# An antibody Fv against an HTH cro/C1-type domain-containing protein

The target is an HTH cro/C1-type domain-containing protein, possibly a single domain of it.

Target sequence: METFEKNLKALRKSRNLSLQELATRLNKNYNVKFSKTSIDRWERGESSPSMDHASALAHFFGISLDELSGIKEMKEKEPITLAAHLEGELKQEDVDYIMSLIDRFKKEDK

Starting Fv: VH: EVQLQESGPSLVKPSQTLSLTCSVTGDSVTSNAWNWIRKFPGNKLEYMGYINIYGSTEYNPSLESRISITRDTSKNQYYLQLNSVTTEDTATYFCAREEIVLGMDYWGQGTTLTVSS VL: QAVVTQESALTTSPGETVTLTCRSSTGAVGDGYDVNWVQEKPDHLFTGLIGGTSNRFPGVPARFSGSLIGDKAALTITGAQTEDEAIYFCALLSSELYVFGGGTKLTVL

Here is the predicted structure of the unmutated complex.
């Protein structure tokens, strides 16, 4: 079972966004305030977002709140879901290798 | 396909109010943020401001006393109002979509405004 | 406040690699900015190329890439083509409002 902390980090990394880039984008699009410090603490499990922050994050990443929180498994269409499941168990280089294999298989299926 | 198109007057007298419309097709004005940008003679771009997913706005401080950005979700349009124009406001005005994750992807073709005394 | 500086003009040839840069007067671009790159073709045809500093918008050719080089943002065109002749603007986002650079006129001969 993947946690909110691991899911948030995986989603941000999959979009190639720094903590500051994510905070800036969220602050532009939504009415609740984000800081890179708060996002960092959430990703490390040191604190939890409010419902308003969590709802904005779910909308930003295009997933449900249940998927973000880890109550519901993320849909296969996003390589993010596999990366989030594996990141807590494997080194990053191993996760990257697995994701590259998945990308090759998706291309071959076309 | 997302398309944006600016419309409004091509000529306005000094001290009047400029009002421009951006018509959006292929996306909802409530799904992303929406920008106004202008290009002066001499090819300088100035970012004017935006309206976000919830209808909240932020404006370039240089324009804050004169500018208003609004939207009509039922018409899928958003608007620029610039009060008390001078000849220095002569420019081509563009609307542009702020895609939530990455930024300015689709732009309108622009509408040229001349302010003449 | 910030002055965003780009090369005024660059010339390259088809097949060559060219790098355009974007600098901020207030400090290193990698420190707190989100960088957008925008292409302008005649007549006022603006198209987003890169957002989030390094992410191509859907449909943008793979020869366009965004990065940070030292304290600057960079747009690299690997294998320039004649249709890449255009003006390229960077836009820096730090407080929800963009600041545009002066634009680089790229000539491909």
């Amino acid at each position: 079972m993947e946690t909110f902390e691991k899911n948030l980090k995986a989603l941000r990394k999959s979009r190639n966004l720094s903590l500051q880039e994510l905070a800036t984008r969220l602050n532009k699009n939504y009415n609740v305030k984000f800081s890179k410090t708060s996002i960092d603490r959430w990703e490390r499990g040191e604190s939890s977002p409010s419902m308003d922050h969590a709802s904005a994050l779910a909308h930003f990443f295009g997933i449900s709140l249940d998927e973000l929180s880890g109550i519901k498994e993320m849909k296969e269409k996003e390589p993010i879901t596999l990366a989030a499941h594996l990141e807590g168990e494997l080194k990053q280089e191993d996760v990257d290798y697995i994701m590259s294999l998945i990308d090759r298989f998706k291309k071959e299926d076309k | 396909e997302v398309q944006l198109q600016e419309s409004g007057p091509s000529l306005v007298k000094p001290s009047q109010t400029l009002s421009l419309t951006c018509s959006v097709t292929g996306d909802s004005v409530t799904s992303n943020a929406w920008n106004w940008i202008r290009k002066f003679p001499g090819n300088k771009l100035e970012y004017m401001g935006y309206i976000n997913i919830y209808g909240s706005t932020e404006y370039n401080p240089s324009l804050e006393s004169r500018i208003s950005i609004t939207r009509d979700t039922s018409k899928n349009q958003y608007y620029l109002q610039l009060n008390s124009v001078t000849t220095e406001d002569t420019a081509t005005y563009f609307c542009a979509r702020e895609e939530i994750v990455l930024g300015m992807d689709y732009w309108g073709q622009g509408t040229t405004l001349t302010v003449s005394s | 406040q910030a002055v965003v500086t780009q090369e005024s003009a660059l010339t390259t040839s088809p097949g060559e690699t060219v790098t355009l840069t974007c600098r901020s007067s207030t400090g290193a671009v990698g420190d707190g900015y989100d960088v957008n790159w925008v292409q302008e073709k005649p007549d006022h045809l603006f198209t987003g190329l890169i957002g989030g500093t390094s992410n191509r918008f859907p449909g943008v050719p793979a020869r366009f890439s965004g990065s940070l080089i030292g304290d600057k943002a960079a747009l690299t065109i690997t294998g320039a083509q004649t249709e890449d002749e255009a003006i390229y603007f960077c836009a820096l986002l730090s407080s929800e409002l963009y600041v545009f650079g002066g634009g680089t006129k790229l000539t491909v001969l």

Heavy and light chain residues are prefixed H: and L:, target residues have no prefix, and numbering is sequential along each chain. All structures and outcomes here are computed, not measured.

The starting design sits on the target helix carrying E21, T24, R25 and K28. Around R25 gather H:E98 and L:D34, which form salt bridges, along with L:Y98 and the CDR-H3 backbone. K28 lies against H:Y50, H:E98, L:L93 and L:E96. CDR-H2 covers N29 and the loop residues Y30 and N31, CDR-H3 reaches F60, and CDR-L2 hydrogen-bonds to R15, N16 and E21. Each variant is made from, and compared with, the best design so far, called the template.

## 1. H:L102->F + L:L93->Y

With H:L102->F + L:L93->Y, predicted binding is weaker. The phenylalanine in CDR-H3 keeps the backbone hydrogen bond to R25 and adds packing against R15. The tyrosine in CDR-L3 rests on T24 and K28, as leucine does. Nearby, K28 gains bonds to H:N35 and H:E98 but loses its bond to the L:E96 backbone. These contacts do not explain the decline or identify the mutation responsible.

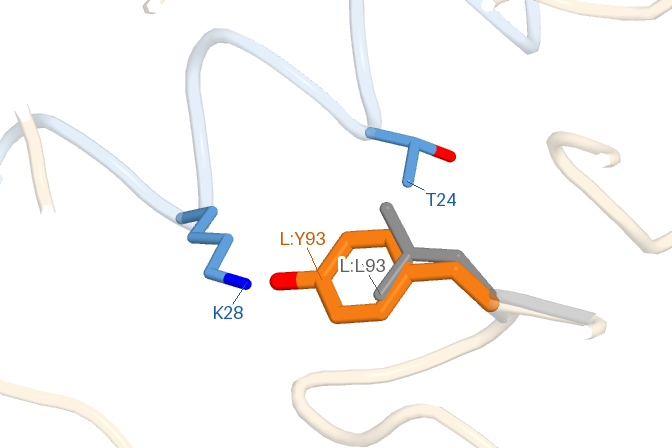
L:L93->Y beside T24 and K28, with the old side chain gray, the new one orange and target residues blue. These views use one predicted model apiece and draw its polar contacts as dashes; the discussion ignores those that don't recur across predictions.

## 2. H:S56->G + H:V101->I

H:S56->G + H:V101->I is predicted to diminish binding. Glycine removes the CDR-H2 hydroxyl that bonds to N31, and H:Y54 also loses its packing there. In CDR-H3, isoleucine preserves valine's contacts with R25 and F60 and extends to R15. A looser hold on N31 is a plausible cause, though the mutations are not separated here.

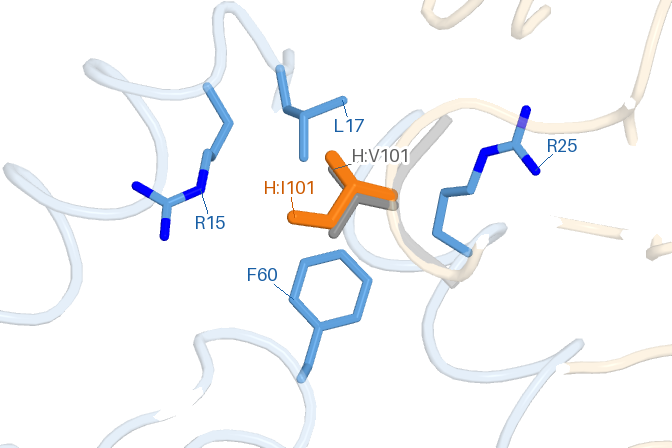
H:V101->I with R15, L17, R25 and F60.

## 3. L:D34->F

L:D34->F makes predicted binding far weaker. This CDR-L1 aspartate lies close to the like-charged E21 but forms a salt bridge with R25, which phenylalanine cannot do. The variant has no reliable docked arrangement, so the ring's contacts are unknown.

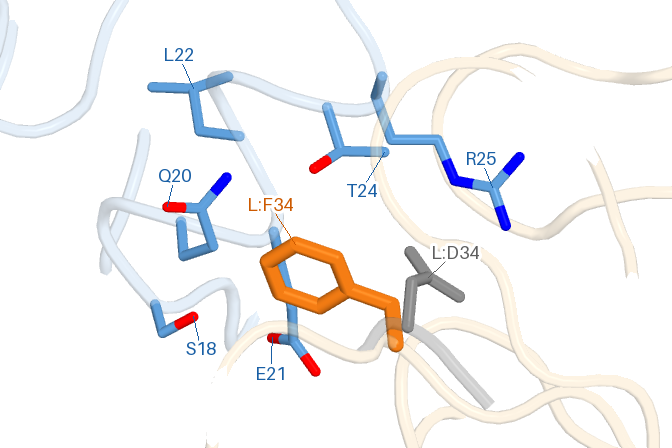
L:D34->F overlaid on the template's pose, near E21, T24 and R25.

## 4. L:D34->L

Predicted binding is also far weaker with L:D34->L. Leucine is closer to aspartate in size, yet the model again cannot place the binder with confidence. In this template, the position may depend on its charge pairing with R25.

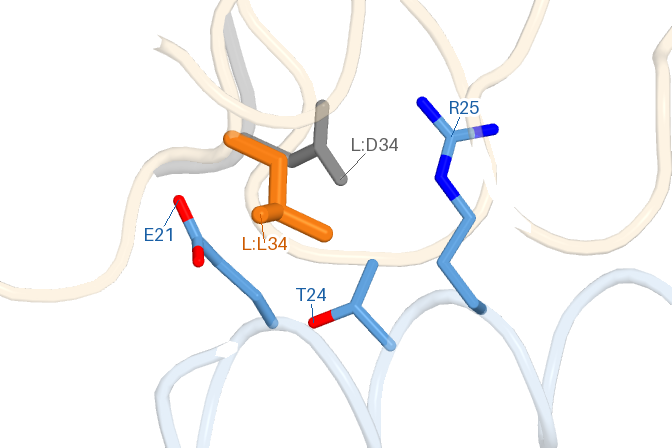
L:D34->L overlaid on the template's pose, with E21, T24 and R25.

## 5. H:Y50->R + H:E98->D

The pair H:Y50->R + H:E98->D is predicted to diminish binding. The shorter acid in CDR-H3 keeps the salt bridge to R25 and adds one to K28. In CDR-H2, arginine replaces a ring that lies against K28. It hydrogen-bonds to that lysine's backbone but brings a positive charge close to it, and the repulsion may outweigh the new bonds.

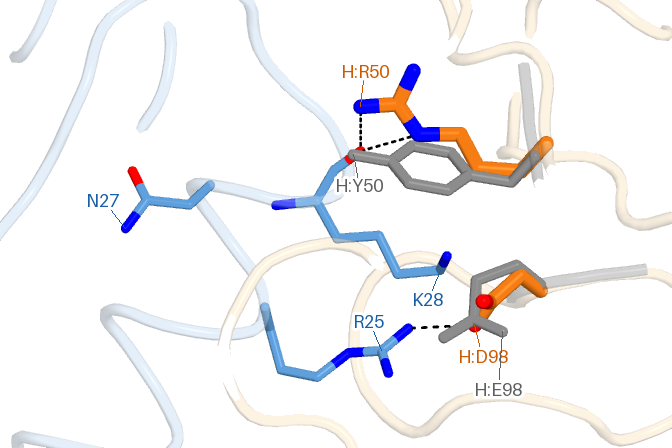
H:Y50->R + H:E98->D with R25, N27 and K28.

## 6. H:E98->D

On its own, H:E98->D is predicted to boost binding, and this variant becomes the template. Glutamate pairs with R25 and only packs against K28, whereas aspartate pairs with both, its carboxylate apparently well placed between them. L:E96 also gains a salt bridge to K33. The result points to the arginine as the liability in variant 5.

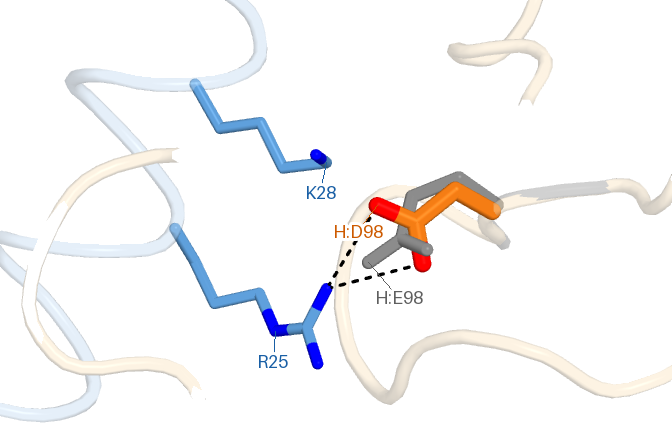
H:E98->D with R25 and K28.

## 7. H:V101->I

H:V101->I leaves predicted binding about the same, and valine stays. In this template valine already touches R15 and F60. Isoleucine does likewise and makes a backbone hydrogen bond to R25, to no evident benefit. Its neutrality suggests that the glycine was the cost in variant 2, although the template has since changed.

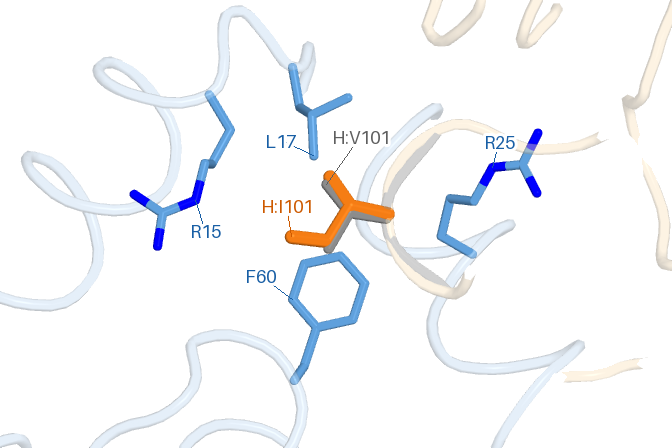
H:V101->I with R15, L17, R25 and F60.

## 8. L:D34->F

With L:D34->F on the present template, predicted binding is stronger, and the mutation is carried forward. The salt bridge to R25 gives way to a ring lying across E21, T24 and R25, whose side chains offer it nonpolar carbon surface. R25 trades its bond to the H:L102 backbone for bonds to the backbones of H:E99 and H:I100, and H:Y50 gains one to the K28 backbone.

This design differs from variant 3 only by H:E98->D. Perhaps that aspartate anchors the helix well enough to make the light-chain charge dispensable. A mutation's effect can reverse with its surroundings.

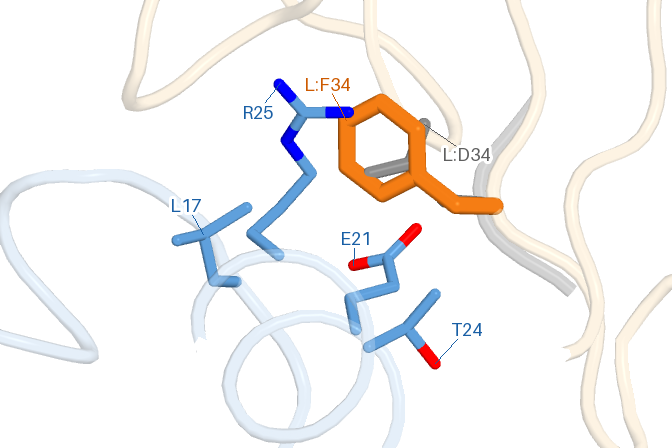
L:D34->F with L17, E21, T24 and R25.

## 9. L:E96->L

L:E96->L is predicted to diminish binding. The CDR-L3 leucine keeps the backbone hydrogen bond to K28 and packs against N27 and K28, but gives up the salt bridge to K33. H:Y50 loses its bond to the K28 backbone, and packing is lost at T24 and N16. A nonpolar side chain seems a poor match for this polar end of the helix.

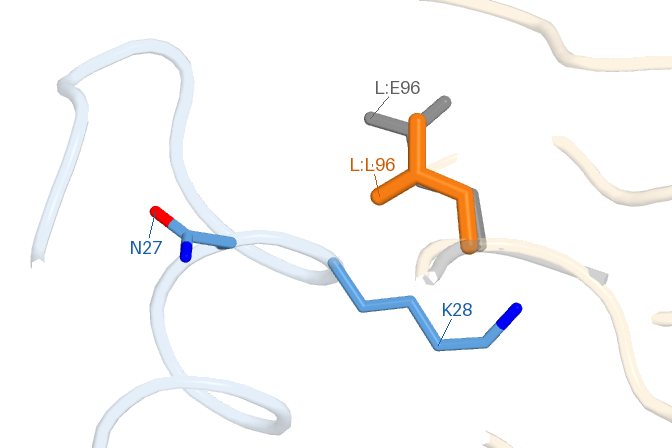
L:E96->L with N27 and K28.

## 10. H:Y50->S + L:E96->N

Predicted binding is stronger with H:Y50->S + L:E96->N, and both mutations enter the template. Serine replaces tyrosine's packing and its bond to the K28 backbone with a hydrogen bond to the lysine side chain, while H:Y47 loses its bond to K28. Asparagine, like leucine, forgoes the K33 salt bridge, but its amide bonds to the backbone of N27 and K28. Compact polar groups appear to suit this region, though neither mutation can be credited alone.

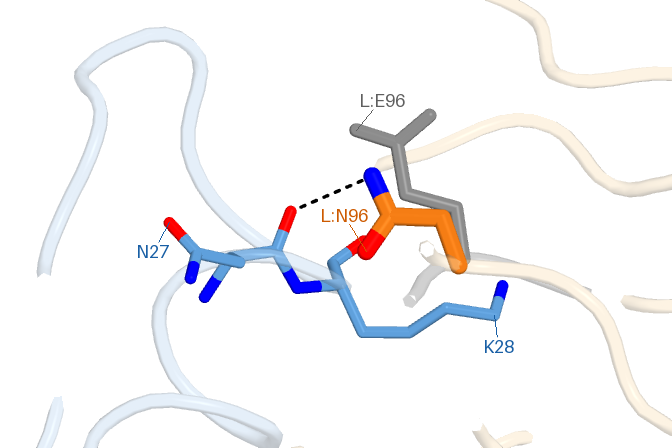
L:E96->N with N27 and K28.

## 11. H:D98->Y

H:D98->Y is predicted to diminish binding sharply. It replaces the carboxylate that pairs with R25 and K28 with a bulky, neutral ring, and no dependable pose emerges. Lost charge, crowding or both could be responsible.

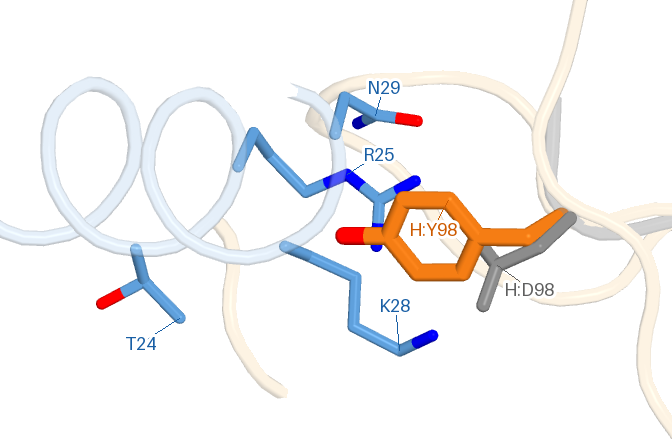
H:D98->Y overlaid on the template's pose, with T24, R25, K28 and N29.

## 12. H:S56->L

After H:S56->L, predicted binding is far weaker. Leucine cannot make serine's hydrogen bond to N31, and the binder shifts so that it meets H59 instead. H:N52 loses its contacts with N29 and N31, and H:D98 its salt bridge to K28. Together with variant 2, this suggests that the serine hydroxyl helps keep CDR-H2 in register.

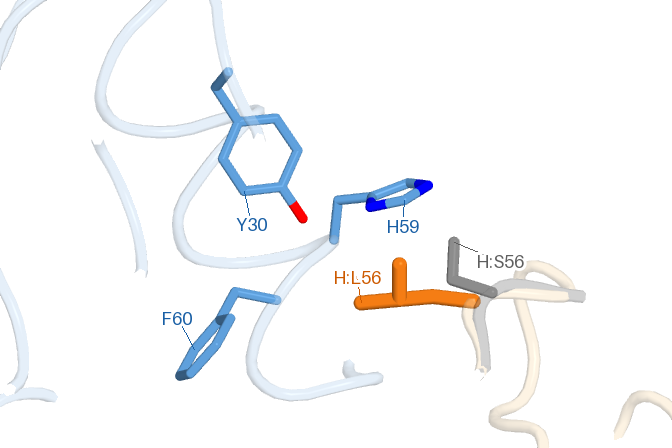
H:S56->L with Y30, H59 and F60.

## 13. H:D98->E

The reversion H:D98->E has little effect on predicted binding, so aspartate remains. Glutamate keeps the R25 salt bridge but only packs against K28, which picks up hydrogen bonds from H:Y47 and the L:N96 backbone. These may compensate, leaving aspartate without the advantage it shows in variant 6.

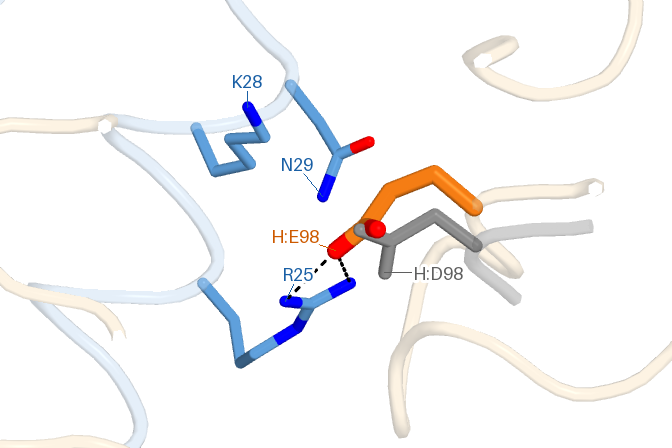
H:D98->E with R25, K28 and N29.

## 14. L:G32->N

Predicted binding is essentially unchanged by L:G32->N, which is not retained. This CDR-L1 glycine only grazes Q20 and T24, and asparagine finds no lasting partner. H:N35 gains a bond to K28, but the mutated position itself seems peripheral.

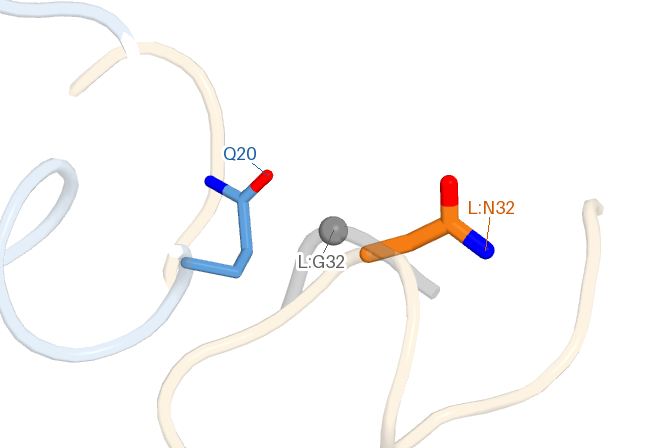
L:G32->N near Q20.

## 15. H:L102->F

H:L102->F alone leaves predicted binding about level, and leucine is kept. Leucine merely brushes R25, whereas phenylalanine packs against R15. However, L:N55 loses its hydrogen bonds to R15 and N16, which may cancel the gain. This casts some suspicion on L:L93->Y in variant 1, though the templates differ.

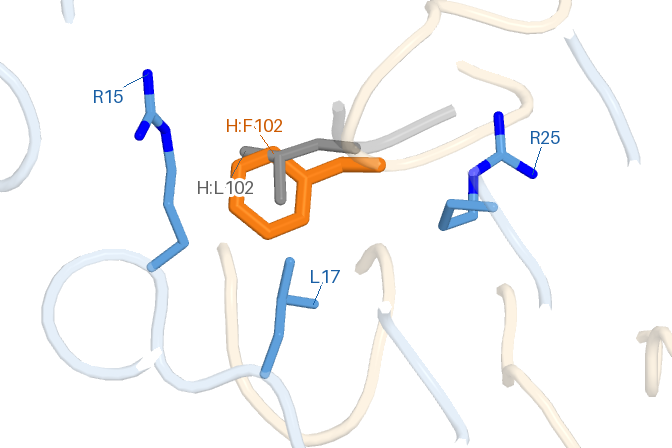
H:L102->F with R15, L17 and R25.

## The final design

The best design is variant 10, carrying H:Y50->S + H:E98->D + L:D34->F + L:E96->N. Its interface is modelled with confidence, and its predicted binding is far stronger than that of the starting design.

Final Fv: VH: EVQLQESGPSLVKPSQTLSLTCSVTGDSVTSNAWNWIRKFPGNKLEYMGSINIYGSTEYNPSLESRISITRDTSKNQYYLQLNSVTTEDTATYFCARDEIVLGMDYWGQGTTLTVSS VL: QAVVTQESALTTSPGETVTLTCRSSTGAVGDGYFVNWVQEKPDHLFTGLIGGTSNRFPGVPARFSGSLIGDKAALTITGAQTEDEAIYFCALLSSNLYVFGGGTKLTVL

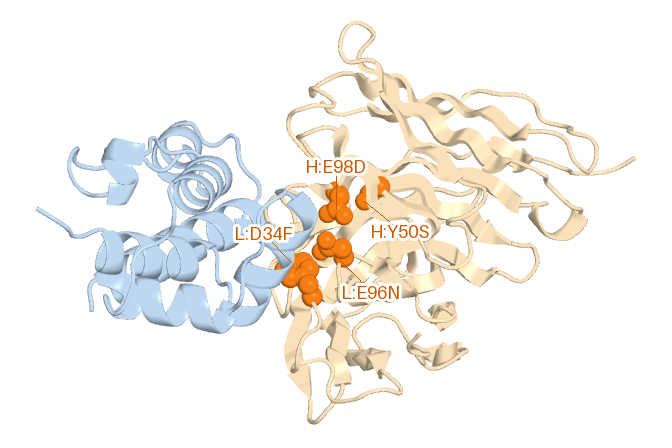
The final complex, with the target pale blue, the binder pale orange and the side chains that differ from the start as orange spheres.

## What the target wants from a binder

The predictions favor an interface built around R25 and K28, with an acid at H:98. Aspartate pairs with both, and glutamate does about as well in the final setting. The CDR-H3 backbone and L:Y98 supply further hydrogen bonds to R25. Phenylalanine at L:34 is favored over E21, T24 and R25, but only in a background with H:D98. Around N27 and K28, the preferred combination is small and polar: H:S50 with L:N96.

On the flanks, the models keep H:S56 and H:N52 bonded to N31, aliphatic H:I100 and H:V101 against F60, and L:N55 bonded to R15 and N16. Extra bulk at H:101, H:102 or L:32 brings no predicted gain. The predictions argue against a positive charge at H:50 beside K28, tyrosine in place of the H:98 acid, and leucine at the polar positions H:56 and L:96.